Designing a nanobody against a RelE/ParE family toxin

This site asks a binder to satisfy two kinds of surface at once: a β-strand with polar backbone groups, and neighbouring helices where aliphatic side chains lie among amides and carboxylates. Covering the greasy parts risks burying polar groups without a partner. The target is a type II toxin-antitoxin system RelE/ParE family toxin from Pseudomonadota, possibly a single domain of it, and the binder is a 125-residue nanobody. All structures and binding outcomes here come from prediction, with nothing measured.

Target sequence: MKVVVHPAAADDLNNAADFYTSQASKQLGLALITEFENAALLLAENPELSTLWRAGTRRFILRRFPFNIVYCLFPDHIFVIAVAHQRRRPGYWRRRQ

Starting nanobody: QVQLVESGGGLVQAGGSLRLACIASGREFSKLNMAWFRQAPGKEREFVAAILKNKGLFYYGESVKGRFTISRDNAKNTVYLQMNRLKPEDTAVYFCAANEKGGFMLPRVKSVPFWGQGTQVTVSS

Predicted structure:
Amino acid sequence: MKVVVHPAAADDLNNAADFYTSQASKQLGLALITEFENAALLLAENPELSTLWRAGTRRFILRRFPFNIVYCLFPDHIFVIAVAHQRRRPGYWRRRQ
Amino acid sequence: QVQLVESGGGLVQAGGSLRLACIASGREFSKLNMAWFRQAPGKEREFVAAILKNKGLFYYGESVKGRFTISRDNAKNTVYLQMNRLKPEDTAVYFCAANEKGGFMLPRVKSVPFWGQGTQVTVSS
């Protein structure tokens, strides 16, 4: 199954990686991106791995970082709409659906 | 090093289609994340689309979503950009891009280690 990343979700990811790069190291920023990519592939193989969350979305919690992958499930692909910090208010991605 | 050679650019009328190709050499293609960027006259180079090394993860710029499709053929070391319903604002030099690590394709021009020379796409009204 394909995974398509919304442009704003890719921005979310890049911004989070920039934060870890500036605050800690380039290695940590790259680790976040790598964990996202691995999680996206896992979801492609197991699309219903996470339960429904909000407004027809699902979430997958990253193990090593305080971020959720927020996605919609379609018959032929997964649409990632946000990479959301766990402390940020949910639902700001409603217009990305 | 990675060498990237684009082809398939040209002049097309608005509403038309073009298919760009980029052949990569110098490293194992299956390990490369591949992307297309474009640069219109007087503007900064901007992200168009990316496909990660596993073929399963796709990124599209907002202005091209639904009209452009990126694909790859690992047997031919080639990435493609199918451009449909072309508009005059799609006029730009299109660049093939590659990296081996991370999905830093969206608006991260300075983090891209490998670029092609570009191919001109011109869409007439």
């Amino acid at each position: 199954m394909k995974v398509v990343v919304h442009p704003a979700a890719a921005d979310d990811l890049n911004n989070a990686a920039d934060f870890y790069t500036s605050q800690a190291s380039k290695q940590l920023g790259l680790a976040l991106i790598t964990e996202f990519e691995n999680a996206a592939l896992l979801l492609a193989e197991n699309p219903e791995l996470s339960t429904l969350w909000r407004a027809g979305t699902r979430r997958f919690i990253l193990r090593r970082f305080p971020f959720n992958i927020v996605y919609c499930l379609f018959p032929d692909h997964i649409f990632v709409i946000a990479v959301a910090h766990q402390r940020r208010r949910p639902g700001y991605w409603r217009r990305r659906q | 090093q990675v060498q990237l050679v684009e082809s398939g650019g040209g002049l097309v009328q608005a509403g038309g289609s073009l298919r760009l190709a980029c052949i990569a050499s110098g490293r194992e293609f299956s390990k490369l994340n591949m992307a297309w960027f474009r640069q219109a006259p007087g503007k900064e180079r901007e992200f168009v689309a990316a496909i990660l090394k596993n073929k399963g993860l796709f990124y599209y710029g907002e202005s091209v979503k639904g009209r452009f499709t990126i694909s790859r053929d690992n047997a031919k070391n080639t990435v493609y950009l199918q451009m449909n319903r072309l508009k005059p604002e799609d006029t730009a030099v299109y660049f093939c891009a590659a990296n081996e690590k991370g999905g830093f394709m969206l608006p991260r021009v300075k983090s891209v280690p490998f670029w092609g020379q570009g191919t001109q796409v011109t869409v007439s009204s």

Numbering runs sequentially along each chain, without an antibody scheme. In the starting model, the nanobody's CDR2 lies along target strand residues V3 to V5 and reaches A10, E37 and L41. Its CDR3 meets the target's helices at N14, A17, D18, I33 and E37. Every mutation is in the nanobody, and each variant is compared with the parent sequence, meaning the best design up to that point.

1. G102P, in CDR3, is expected to help. The glycine only grazes target L30, I33 and E37, and the proline is similarly peripheral, near L30 and T34, so direct contact explains little. Proline restricts the backbone and may hold the loop in a more useful shape. It joins the parent sequence.

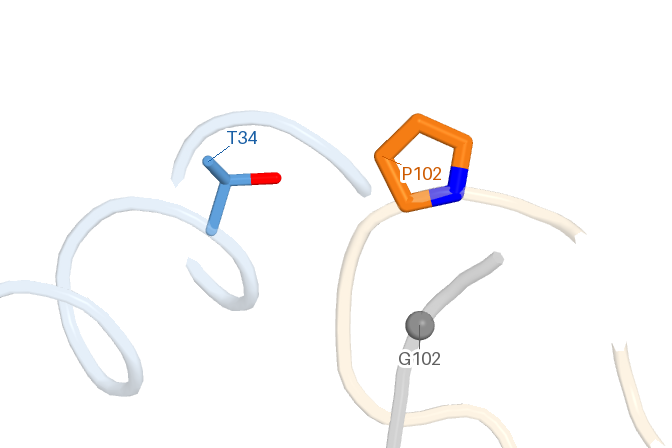
G102P near target T34, with the old binder laid onto the new pose; in the close-ups the old side chain is gray, the new one orange and target residues blue. Only one of the repeated predictions is pictured each time, with dashes for its possible hydrogen bonds; the discussion ignores those that don't recur across predictions.

2. F58T+F104K+R108G scores far below the parent sequence. In the parent, F58 of CDR2 lies against target K2 and V4 and makes backbone hydrogen bonds with V3 and V5. In CDR3, F104 now touches target L13 and bonds through its backbone to E37, while R108 contacts N14 and forms a salt bridge with D18. With both rings and the arginine gone, the nanobody cannot be placed reliably, and no single mutation can be blamed.

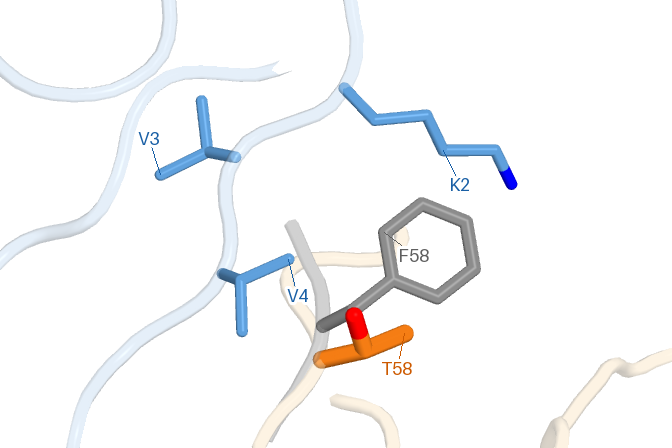
F58T with target K2, V3 and V4.

3. Y59R, in CDR2, makes predicted binding weaker. The tyrosine covers target V5 and A10, whereas the arginine keeps only A10. Binder F104 picks up target V5 and F36, and binder E62 reaches P7, but these gains do not compensate. A flexible, charged side chain is probably a poorer cover for this nonpolar patch than an aromatic ring.

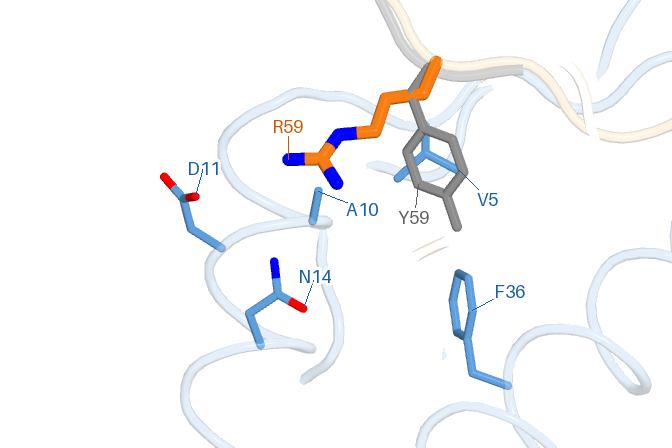
Y59R with target V5, A10, D11, N14 and F36.

4. L57N+Y59H+G103N is expected to hurt badly. The parent's L57 sits against target V3, V5, E37 and A40, Y59 covers V5 and A10, and the backbone of G103 bonds to E37. The variant has no trustworthy docked arrangement. Making two CDR2 packing residues more polar is a plausible cause, though a side chain at 103 could also disturb CDR3.

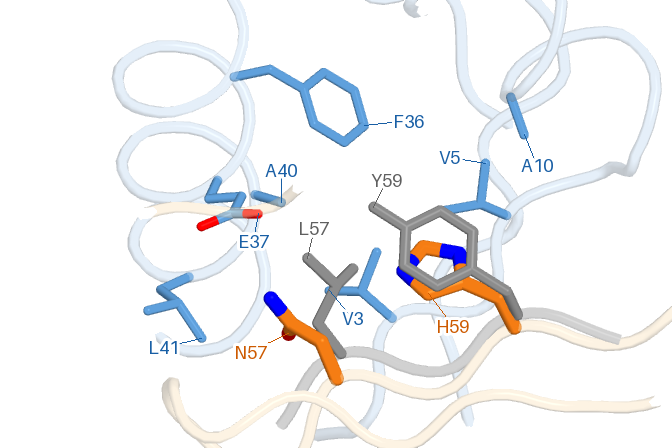
L57N and Y59H near target V3, V5, A10, E37 and A40, with the variant laid onto the earlier design's pose.

5. F58N alone gives much weaker predicted binding. The asparagine retains the backbone hydrogen bonds to target V3 and V5 but loses the ring's contacts with K2 and V4. Strand pairing therefore seems insufficient by itself. The phenyl ring probably adds substantial nonpolar burial against the valine and the aliphatic stem of the lysine.

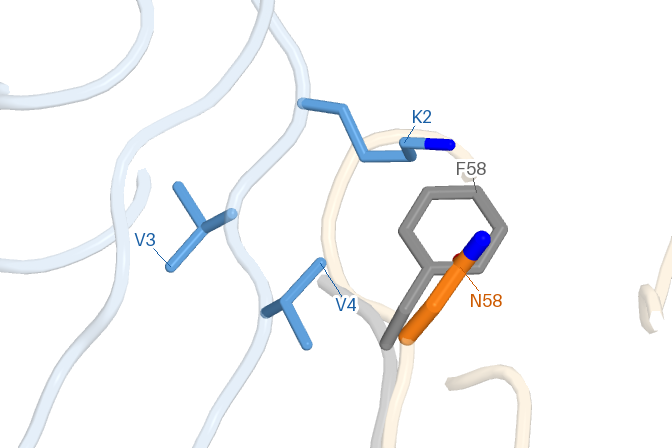
F58N beside target K2, V3 and V4.

6. F58M+F104S+R108S falls far below the parent sequence. Methionine still reaches target K2, but the V4 contact and the backbone pairing with V3 and V5 disappear. Neither serine holds a lasting contact, so the links from 104 to target L13 and E37 and from 108 to N14 and D18 go too. Binder E62 gains target P7, a small return for losses in both loops. Whether methionine alone would serve at 58 remains open.

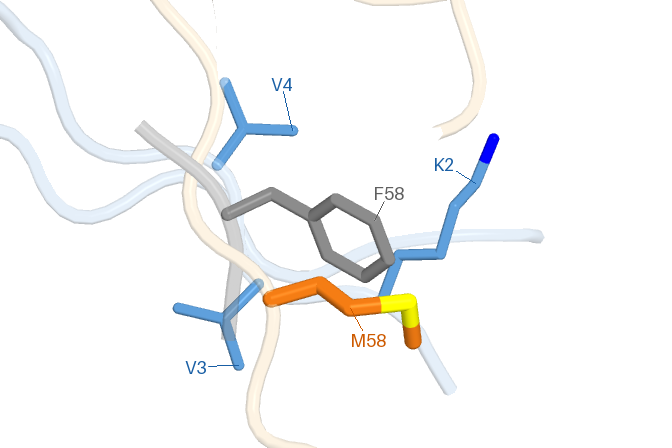
F58M with target K2, V3 and V4.

7. With G56S, in CDR2, predicted binding is much stronger. Serine makes the same backbone hydrogen bond to target V3 as glycine. The one new contact, binder E62 with target P7, also appears in variants 3 and 6, so the contacts do not account for the gain. A small side chain may steady the backbone where strand pairing begins. The parent sequence now carries G56S and G102P.

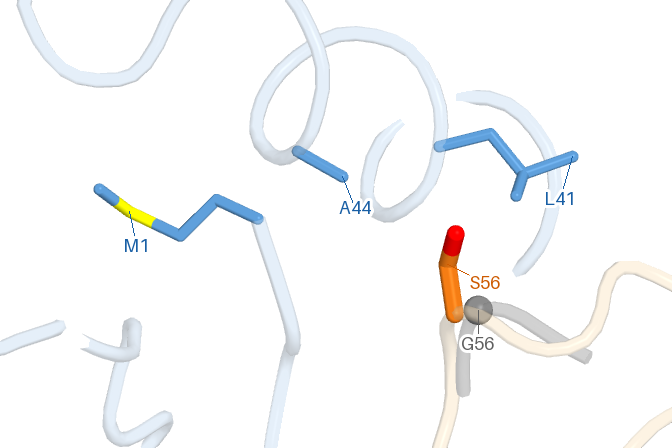
G56S with target M1, L41 and A44.

8. F104K is expected to hurt. In the current parent, F104 has no persistent contact with the target, and the lysine merely brushes target L30, so lost contacts are not the explanation. The ring may support the shape of CDR3, or a positive charge may be unwelcome near target K26.

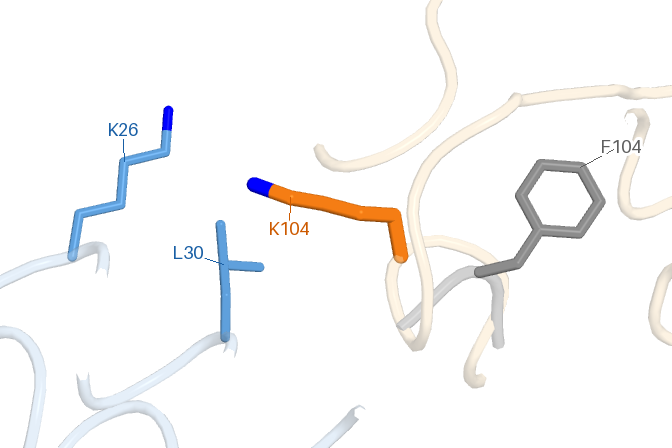
F104K with target K26 and L30.

9. L106N, in CDR3, scores about level with the parent sequence. Both side chains lie against target N14. Elsewhere, binder K65 gains target P7, and the salt bridge from binder R108 to target D18 is lost. Position 106 apparently tolerates a polar residue of roughly leucine's shape here, and the salt bridge may be dispensable. Leucine stays.

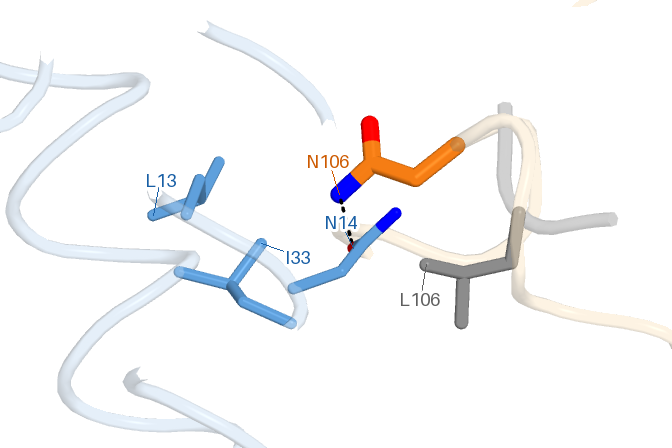
L106N among target L13, N14 and I33.

10. L52F+L106I+R108Y leaves predicted binding far weaker. Phenylalanine at CDR2 position 52 contacts target E37, as leucine does. Isoleucine at 106 loses its hold on target N14, while tyrosine at 108 lies against N14 and replaces the D18 salt bridge with a hydrogen bond. The larger ring at 52 or a rearranged CDR3 could be responsible, and this variant cannot separate them.

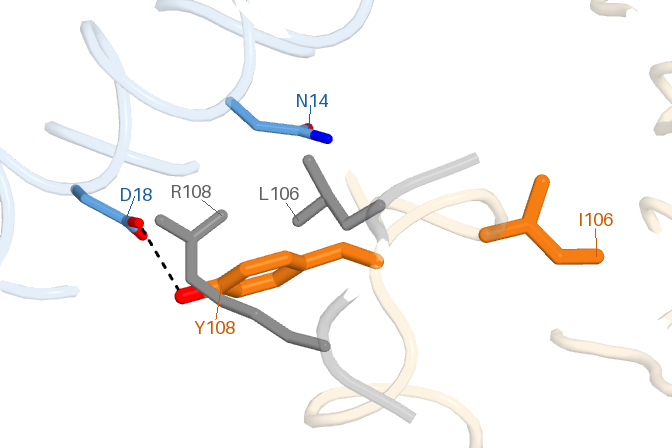
R108Y and L106I near target N14 and D18, with the old binder laid onto the new pose.

11. S56A+L57V+P102T leaves predicted binding essentially unchanged. Alanine preserves the backbone bond to target V3. The shorter valine only skims V3, V5 and A40 and loses E37, while threonine at 102 exchanges proline's glancing contacts for a hydrogen bond to target T34. A loss and a gain may be cancelling. The result also hints that the hydroxyl of S56 is not essential. None of these mutations is kept.

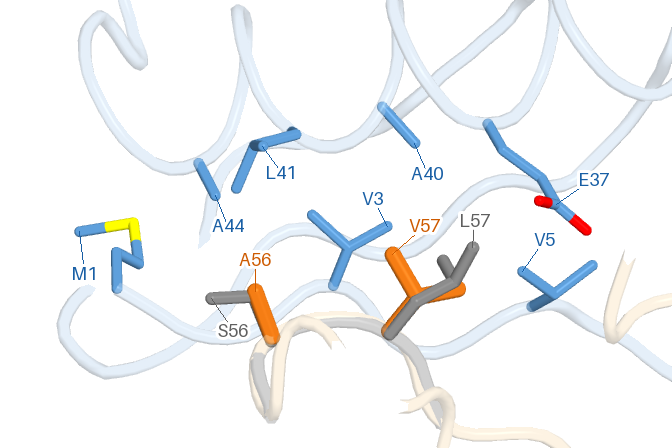
L57V and S56A with target M1, V3, V5, A40, L41 and A44.

12. K55G+S56F+F58T scores well below the parent sequence, a large drop. Position 55 makes no stable target contact either way. F56 keeps the backbone bond to target V3 and adds packing against V3, A40, L41 and A44. T58 keeps the strand pairing and adds a hydrogen bond to the V3 backbone, but gives up K2 and V4. Binder K65 also reaches target P7. The lost ring at 58 is the likeliest cause, given variant 5, although crowding at 56 or flexibility at 55 could contribute.

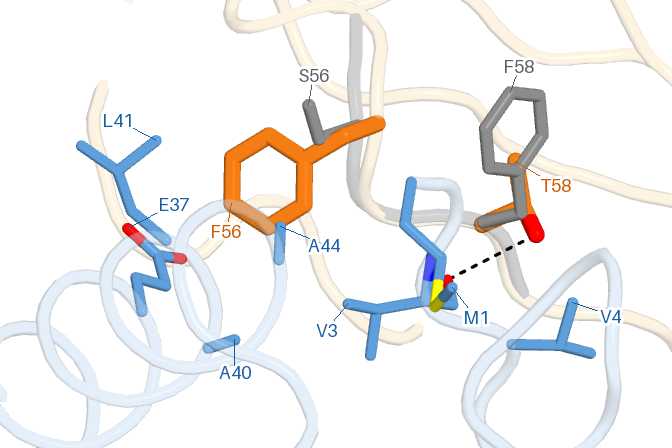
S56F and F58T with target V3, V4, A40, L41 and A44.

13. L57V+F58Q+L106I is expected to hurt severely. V57 retains only target A40, and I106 hardly reaches N14. Q58 keeps the backbone pairing and target K2 but loses V4, and binder K65 again gains P7. Since L57V is tolerated in the combination of variant 11, suspicion falls more on the other two mutations, especially the replacement of F58.

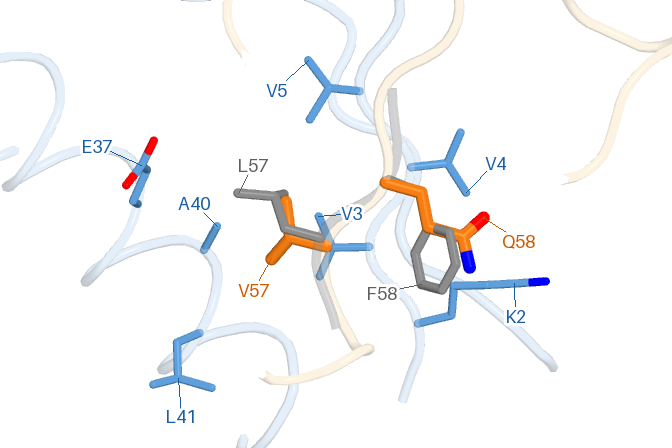
F58Q and L57V with target K2, V3, V4, V5 and A40.

14. E28T+E100T+M105Y scores above the parent sequence. Binder positions 28, in CDR1, and 100, in CDR3, have no sustained target contact before or after. M105 only brushes target A10, L13 and N14, whereas Y105 hydrogen-bonds to E37. Binder Y59 now also bonds to E37, L106 gains target L13, and K65 gains P7. Supplying donors to the E37 carboxylate is an attractive explanation, but removing two negative charges near a site with acidic residues could also help. All three mutations enter the parent sequence, with the credit undivided.

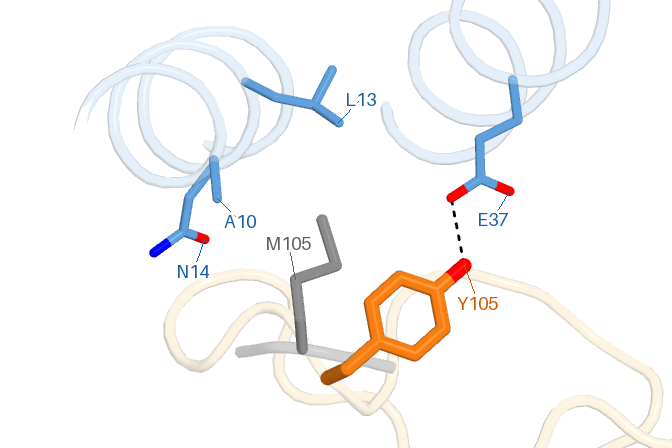
M105Y with target A10, L13, N14 and E37.

15. R108Q makes no appreciable difference to predicted binding. Glutamine keeps the backbone hydrogen bond to target N14 and the packing against N14 and D18, but cannot form the salt bridge. Binder P107 gains N14, while P102 and V109 lose target I33. As variant 9 suggests, the charge pair seems to add little, perhaps because water competes well for it. Arginine is retained.

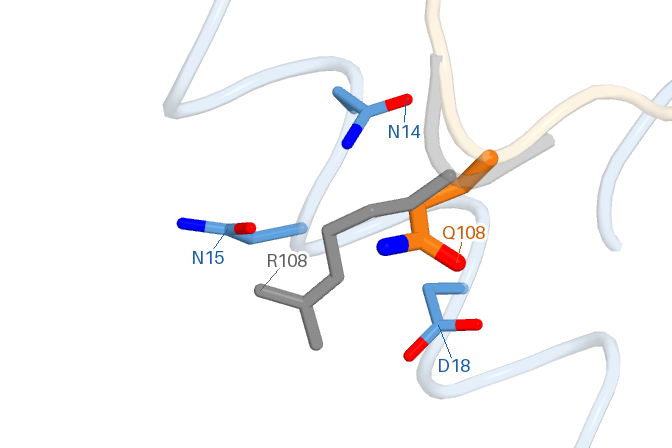
R108Q with target N14, N15 and D18.

16. L106I gives weaker predicted binding. Isoleucine touches the same target residues as leucine: L13, N14 and I33. The losses are elsewhere, as binder Y59 drops its hydrogen bond to target E37 and R108 loses both its backbone bond and its packing with N14. Isoleucine branches at the β-carbon and may distort the loop. That would fit the tolerance of asparagine, which branches further out like leucine, although it was tried in an earlier parent. L106 stays.

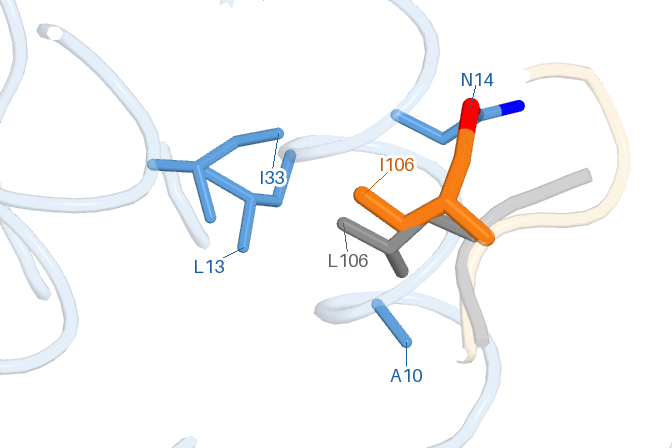
L106I among target A10, L13, N14 and I33.

The best design is variant 14, carrying E28T+G56S+E100T+G102P+M105Y. It scores far above the starting nanobody, and its interface is predicted with confidence.

Final nanobody: QVQLVESGGGLVQAGGSLRLACIASGRTFSKLNMAWFRQAPGKEREFVAAILKNKSLFYYGESVKGRFTISRDNAKNTVYLQMNRLKPEDTAVYFCAANTKPGFYLPRVKSVPFWGQGTQVTVSS

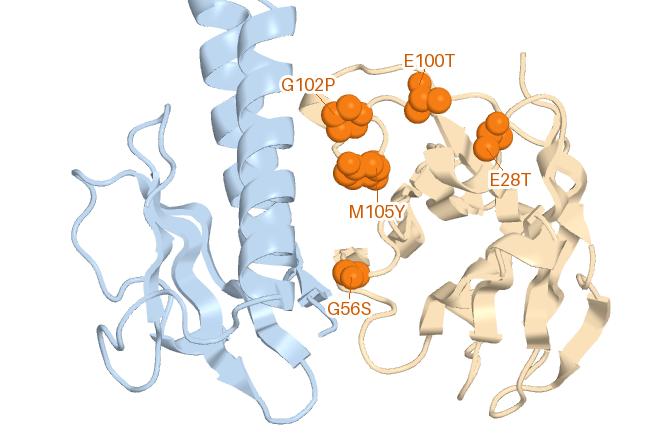
The whole final complex, with the target pale blue, the binder pale orange and side chains that differ from the start as orange spheres.

Along the target's strand, the predictions favor backbone pairing from binder positions 56 and 58 to V3 and V5, backed by nonpolar side chains. The clearest preference is for phenylalanine at 58, covering target K2 and V4: every variant replacing it scores far lower, even when the pairing survives. Position 56 favors a small residue, serine over glycine. Leucine suits 57, against target V3, E37 and A40, and tyrosine suits 59, over V5 and A10.

On the helices, the best model gives target E37 hydrogen bonds from binder Y59 and Y105, places P102 against target I33, and sets L106 against L13, N14 and I33. Target N14 is held by the backbone of binder residues 108 and 109, and either arginine or glutamine serves at 108. The predictions argue against polar replacements at 58, arginine at 59, lysine at 104 and isoleucine at 106. They favor keeping the aromatic cover and, by inference, the loop shapes that present these groups, over simply adding contacts.